Biochemist: The target is a DUF371 domain-containing protein from Archaeoglobaceae, possibly just one domain of it, and the design is a 64-residue minibinder.

Target sequence: MGKILEVISAYGHENIKATHKTTFEITKEKELTPRGDCIIGVRADKSIRDVNEELKQILRNAERVEVVLRLPDYGLEERLFGFGSKKMSFEDENDVVVRKSDFVCGRTLLIRASKAARDLSREFVELLKDRKTIIEMLVIVEK

Starting binder: MEEAFRIVAGYPELDRMLRTIAERARQQGNTALLERLEKAAAIFAKSGNQEWARRVFRQLARIV

In silico complex, binder last:
Amino acid sequence: MGKILEVISAYGHENIKATHKTTFEITKEKELTPRGDCIIGVRADKSIRDVNEELKQILRNAERVEVVLRLPDYGLEERLFGFGSKKMSFEDENDVVVRKSDFVCGRTLLIRASKAARDLSREFVELLKDRKTIIEMLVIVEK
Amino acid sequence: MEEAFRIVAGYPELDRMLRTIAERARQQGNTALLERLEKAAAIFAKSGNQEWARRVFRQLARIV
């Protein structure tokens, strides 16, 4: 496993569906509102604005990174990759969004990602439908 | 836990794993682990995915 540059911790929620075809999202918000089917974690300890500066620099250089979504209480994980972009601003105070597309907004951490919410196994998602479940997003640079 | 044991009764490997982990968790007073075992079993009942169940039970055994 490469160097872990960032860990974002969040929790599950009863209303998580994780059916969105092209994105997933982790948010600092406590309540899950109808934002479509992309949310996989709530009550996050960090938003896109809060990620460390080394990671921001790597992402501004449009570099590839690996992501591990981990459920530590269950020893389960999902792996994906994505890319940064020169366009990333890291300005949003609440959210982190990973996209299969090339679209960049103030919430975007990764573009051209290999997985969106719909691609996570349904068993993994079922465990996320519990507000006690911890989810960790590890951002990793491979060498 | 009664329901979790009922769910795995027809699956000898899963039954052995669940009983071993549950016994250790009870001896240690680890009620959180028992709750996680129950959730994992319930998800297995819905999915029927034996490979997933073996994996998650093995991971939970490492916590004990």

Where do they meet?

Structural biologist: Every structure and binding effect we discuss is computed, not measured. The target's site combines a strand carrying Gly75 and Leu76, a helix carrying Glu123, Glu126 and Leu127, and the loop residues Pro72, Asp73, Tyr74, Asp130 and Lys132. The binder faces it with helices 3 and 4 and the loop between them. Each round makes one mutation in the parent sequence, meaning the best design so far.

Biochemist: Would Trp52Arg hurt how this binder sticks to the target?

Structural biologist: Yes, it's predicted to hurt badly. Trp52, on binder helix 4, rests against the target's Leu76 and Glu123. With arginine there, the binder has no reliable placement. Arginine could in principle pair with Glu123, but losing an aromatic surface beside Leu76 probably matters more. Trp52 stays for now.

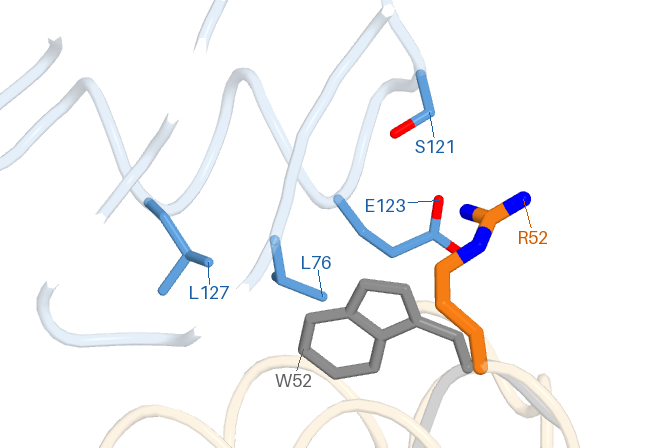
Trp52Arg overlaid on the earlier pose, with the old side chain gray, the new one orange, and target residues Leu76, Ser121, Glu123 and Leu127 blue. Throughout, dashed lines are the polar contacts of just the one model drawn; only those that persist from model to model count as bonds in the text.

Biochemist: Should I expect Ile43Tyr to leave binding intact, or change it?

Structural biologist: Change it, much for the worse, by prediction. Ile43, on binder helix 3, nestles against the target's Glu123, Glu126 and Leu127. The tyrosine variant finds no convincing fit, perhaps because its ring is too bulky so close to the target helix. We keep isoleucine.

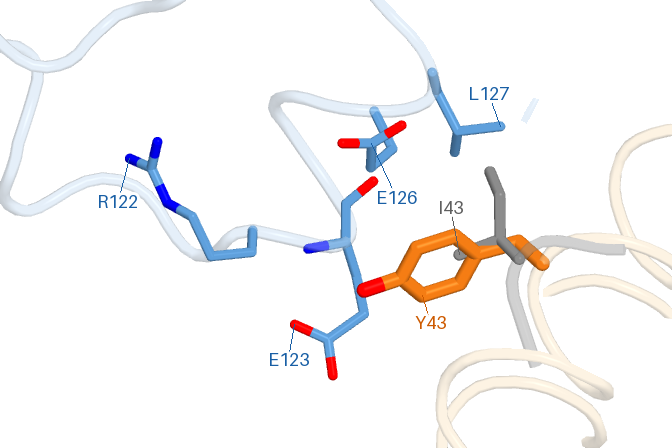
Ile43Tyr beside target residues Arg122, Glu123, Glu126 and Leu127.

Biochemist: Is the Trp52Phe variant worse at binding than the parent sequence?

Structural biologist: No, it's predicted to be better. Phenylalanine keeps tryptophan's contacts with the target's Leu76 and Glu123 and adds Leu127. Elsewhere, binder Gln59 gains a hydrogen bond to the backbone of target Pro72. The smaller ring may let the helix settle more snugly. Trp52Phe joins the parent sequence.

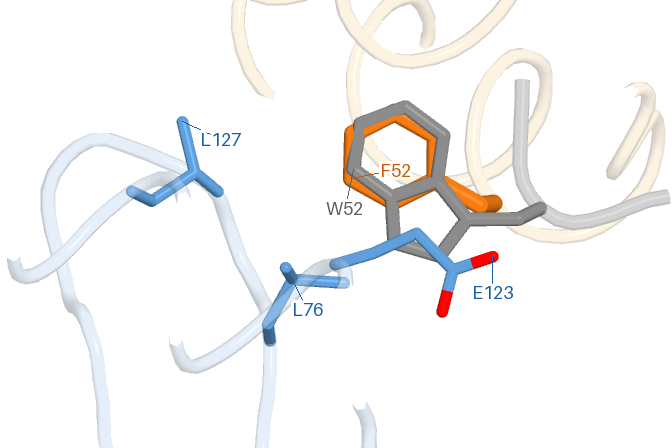
Trp52Phe with target residues Leu76, Glu123 and Leu127.

Biochemist: Does the Asn49Arg variant hold on to the target more tightly?

Structural biologist: Seemingly not; its modelled grip loosens. Asn49, in the binder's loop, touches and hydrogen-bonds to target Glu123. Arginine still touches it but forms a salt bridge instead. A long, flexible side chain may cost more to hold in place than that charge pair repays. Asparagine stays.

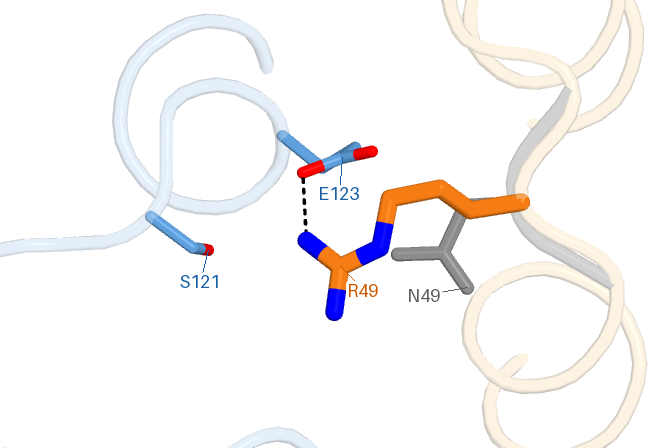
Asn49Arg near target residues Ser121 and Glu123.

Biochemist: Would Glu35Asp hurt binding?

Structural biologist: No, the prediction is no real effect. Glu35, on binder helix 3, forms a salt bridge with target Lys132. The shorter aspartate loses it and lies near the like-charged target Asp130. Both changes sound unfavorable, so this position probably contributes little. With nothing gained, the parent sequence stands.

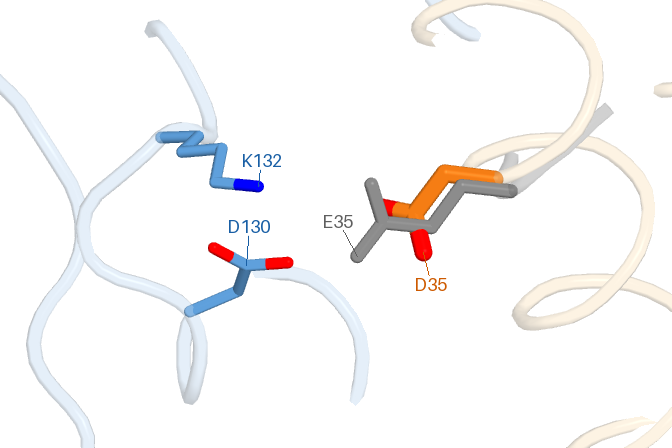
Glu35Asp with target residues Asp130 and Lys132.

Biochemist: Should Val56Gly leave binding as it is, or change it?

Structural biologist: Change it, with a large predicted loss. Val56, on binder helix 4, sits against the target's Tyr74 and Leu76, and the glycine variant can't be placed with confidence. Glycine removes the nonpolar side chain and also tends to destabilize helices; either could be responsible. Valine remains.

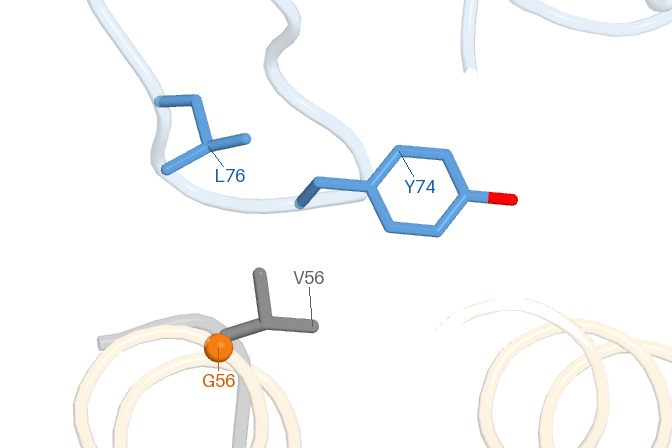
Val56Gly beside target residues Tyr74 and Leu76.

Biochemist: Does the Gln59Leu variant bind worse than the parent sequence?

Structural biologist: Yes, it's computed to be worse. Gln59, on binder helix 4, lies along the target's Tyr74 and Gly75 and hydrogen-bonds to the backbone of Pro72. Leucine preserves the packing but can't make that bond, which may explain the loss, even though binder Arg36 gains a hydrogen bond to the backbone of target Asp73. Leucine isn't adopted.

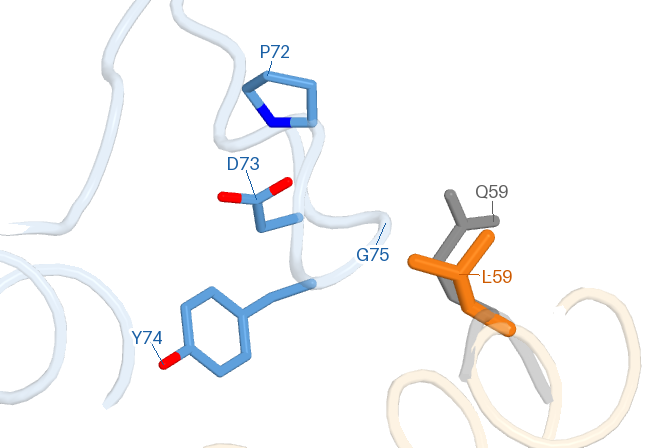
Gln59Leu with target residues Pro72, Asp73, Tyr74 and Gly75.

Biochemist: Does Ile43His give a tighter hold?

Structural biologist: Seemingly not; the predicted grip is far looser. Where isoleucine fits against the target's Glu123, Glu126 and Leu127, histidine leaves the complex poorly defined. As with tyrosine, a flat, partly polar ring seems a poor substitute for a branched hydrocarbon. The parent sequence is unchanged.

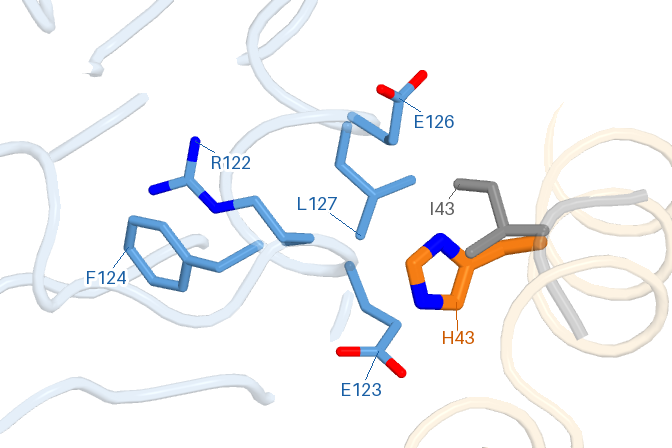
Ile43His overlaid on the earlier pose, near target residues including Glu123, Glu126 and Leu127.

Biochemist: Would Phe52His hurt how the binder sticks?

Structural biologist: Yes, it's expected to hurt severely. Phenylalanine contacts the target's Leu76, Glu123 and Leu127, whereas the histidine variant has no trustworthy bound arrangement. Histidine is aromatic too, but smaller and more polar, which suggests that those leucines need a hydrophobic partner. We keep phenylalanine.

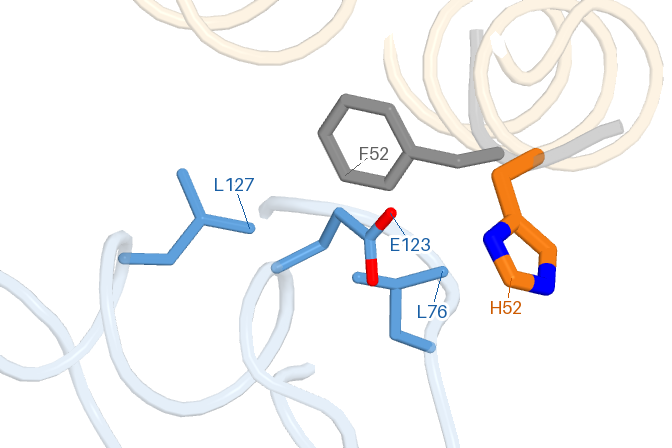
Phe52His overlaid on the earlier pose, with target residues Leu76, Glu123 and Leu127.

Biochemist: Should I expect Leu60Asn to preserve binding, or alter it?

Structural biologist: Alter it, for the worse, in the prediction. Leu60, on binder helix 4, only grazes target Asp73. Asparagine hydrogen-bonds to that residue's backbone, but the salt bridge between binder Arg36 and Asp73 disappears. The new bond may be displacing a more valuable interaction. Leucine stays.

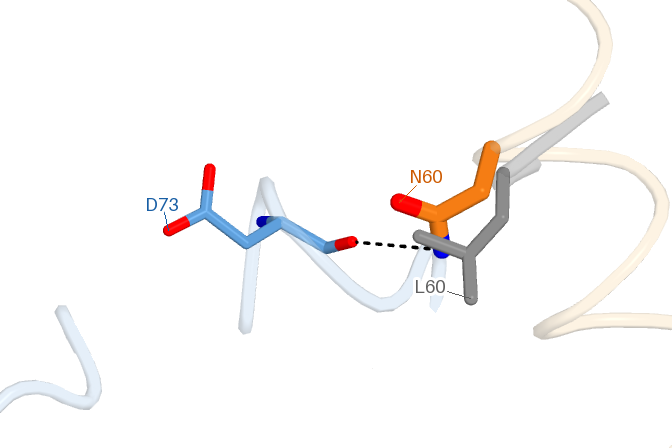
Leu60Asn beside target residue Asp73.

Biochemist: Is the Arg36Ala variant a weaker binder than the parent sequence?

Structural biologist: Yes, far weaker as modelled. Arg36, on binder helix 3, lies against the target's Asp73 and Tyr74 and forms that salt bridge with Asp73. Alanine retains only the Tyr74 contact. Together with the previous round, this points to an important charge pair, although lost packing could contribute too. Arginine is retained.

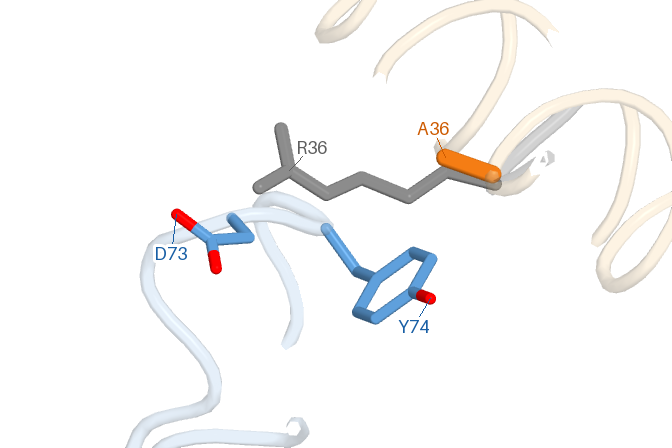
Arg36Ala with target residues Asp73 and Tyr74.

Biochemist: Does the Leu33Val variant hold on more tightly?

Structural biologist: Seemingly yes, its predicted binding improves. Position 33 is on binder helix 3, and neither leucine nor valine touches the target consistently, so the contacts don't explain the gain. An effect on the binder's own packing is possible, but that's conjecture. Leu33Val is carried forward alongside Trp52Phe.

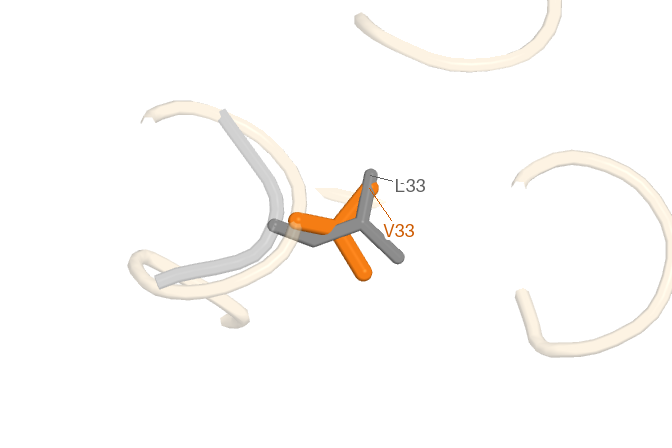
Leu33Val, with no target residue close enough to be drawn.

Biochemist: Would Gln59His hurt the binder's hold?

Structural biologist: No, it's predicted to help, actually. Like glutamine, histidine hydrogen-bonds to the backbone of target Pro72 and rests on Tyr74 and Gly75. The partners are the same, so they don't explain the improvement by themselves; a rigid ring might make those contacts with less flexibility to lose. Gln59His enters the parent sequence.

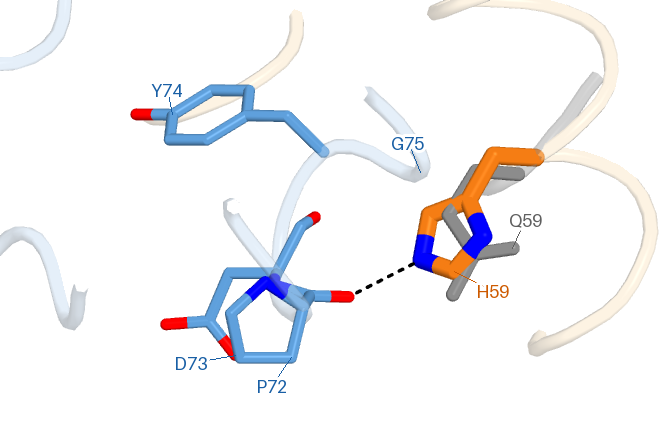
Gln59His beside target residues Pro72, Asp73, Tyr74 and Gly75.

Biochemist: Will Asp15Ser leave binding intact, or change it?

Structural biologist: Leave it about intact, according to the prediction. Position 15 is on binder helix 2, and neither side chain makes a lasting contact with the target, so this negative charge probably matters little to the interface. The mutation isn't carried forward.

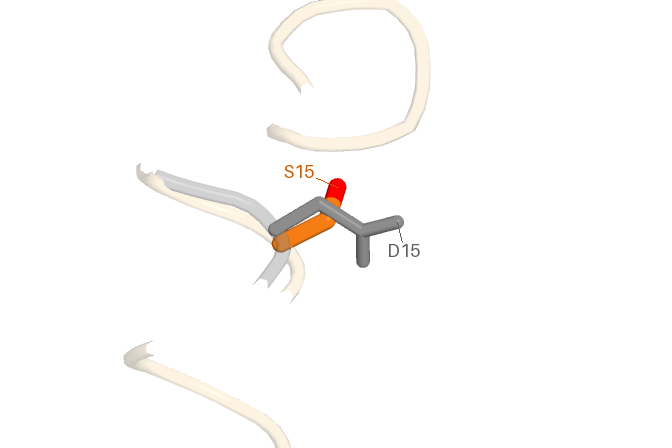
Asp15Ser, with no target residue near enough to show.

Biochemist: Is the His59Phe variant worse at binding than the parent sequence?

Structural biologist: No, they're predicted to be comparable. Phenylalanine gives up the hydrogen bond to target Pro72, keeps Tyr74 and Gly75, and adds contact with Asp73. Broader packing may make up for the bond, a compensation that leucine lacks in its earlier round. Histidine stays.

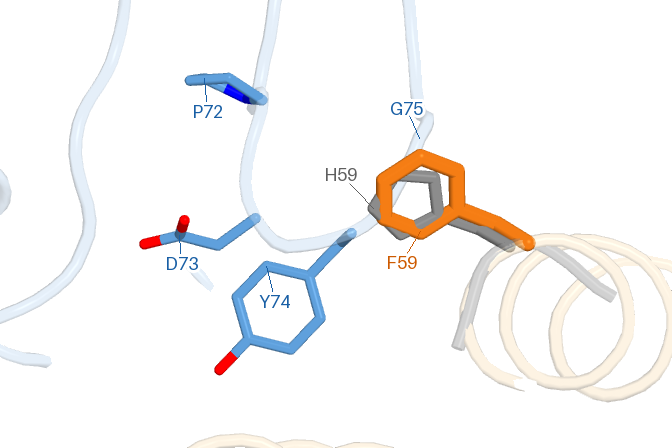
His59Phe with target residues Pro72, Asp73, Tyr74 and Gly75.

Biochemist: Does the Phe52Lys variant grip the target more firmly?

Structural biologist: Seemingly not; its computed hold weakens sharply. Phenylalanine's contacts with the target's Leu76, Glu123 and Leu127 are gone, and the binder adopts a different pose, with lysine touching target Asp73 and forming a salt bridge to it. As with arginine, a charge seems unsuited to the leucine patch. Phenylalanine remains.

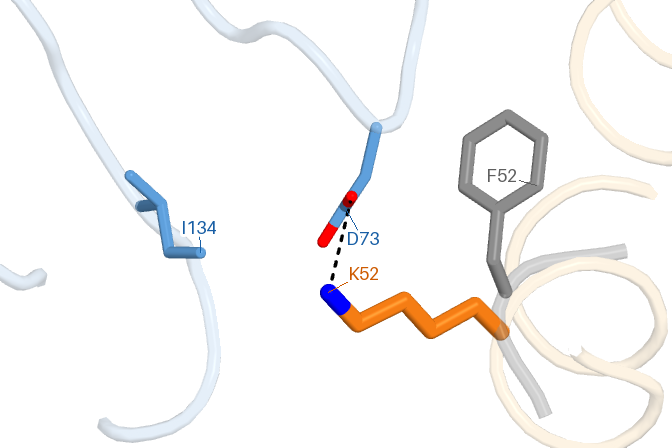
Phe52Lys with the old binder overlaid on the new pose, near target residues Asp73 and Ile134.

Biochemist: Would Ile43Lys hurt binding to the target?

Structural biologist: Yes, the predicted damage is large. Isoleucine's target partners include Glu123 and Glu126, which might seem to invite lysine, yet this variant settles into no dependable position. With Leu127 there too, and tyrosine and histidine also faring poorly, the spot probably rewards compact nonpolar packing. We keep isoleucine.

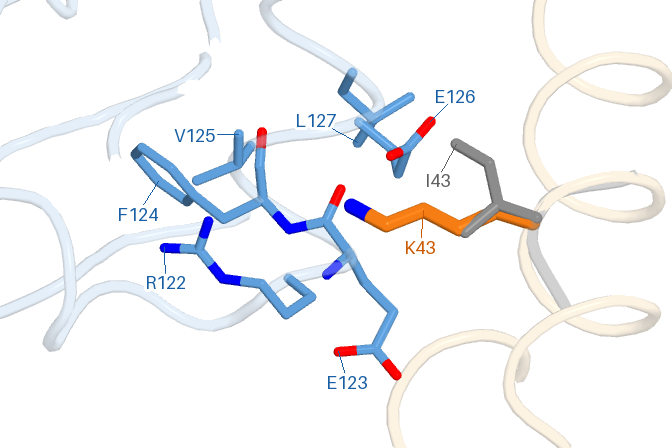
Ile43Lys overlaid on the earlier pose, beside target residues Arg122 through Leu127.

Biochemist: Should I expect Lys39Glu to leave binding alone, or change it?

Structural biologist: Change it; predicted binding is far worse. Lys39, on binder helix 3, lies against the target's Leu127 and Asp130 and forms a salt bridge with Asp130. With glutamate, no credible complex emerges, plausibly because attraction turns into repulsion on an already acidic surface. Lysine stays.

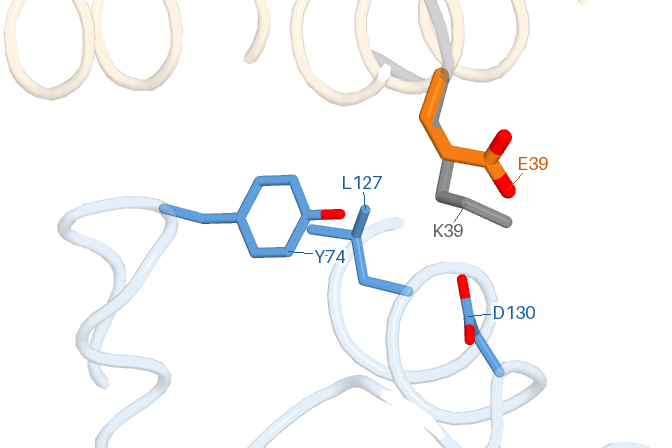
Lys39Glu overlaid on the earlier pose, with target residues Tyr74, Leu127 and Asp130.

Biochemist: Which design ranks best overall?

Structural biologist: The one combining Leu33Val, Trp52Phe and Gln59His. It's predicted to bind far better than the starting design, and its interface is modelled with confidence.

Final binder: MEEAFRIVAGYPELDRMLRTIAERARQQGNTAVLERLEKAAAIFAKSGNQEFARRVFRHLARIV

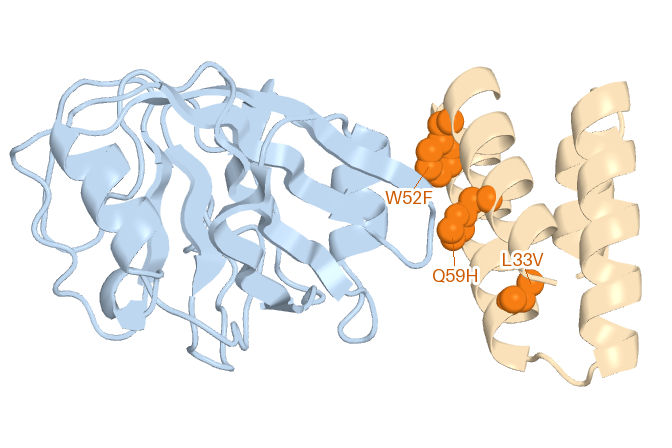
The final complex, with the target pale blue, the binder pale orange, and the side chains changed by Leu33Val, Trp52Phe and Gln59His as orange spheres.

Biochemist: So what does this target want from a binder?

Structural biologist: The predictions favor a well-fitted hydrophobic center, with binder Ile43, Phe52 and Val56 covering the target's Tyr74, Leu76 and Leu127. That means branched, nonpolar side chains at 43 and 56, and a nonpolar ring at 52, where phenylalanine outranks tryptophan.

Around that center, they favor positive charges at binder positions 36 and 39, paired with target Asp73 and Asp130 respectively, and asparagine over arginine at 49, facing target Glu123. At binder position 59, a ring lying along target Tyr74 and Gly75 does best, whether histidine or phenylalanine. Valine is preferred at 33 for reasons the contacts don't reveal, while 15 and 35 each tolerate the one substitution tried.

They disfavor polar or charged side chains at binder positions 43 and 52, glycine at 56, leucine at 59, asparagine at 60, and removing the charge at 36 or reversing it at 39. A new hydrogen bond or salt bridge is no guarantee of better predicted binding here, so weigh it against the contacts it displaces.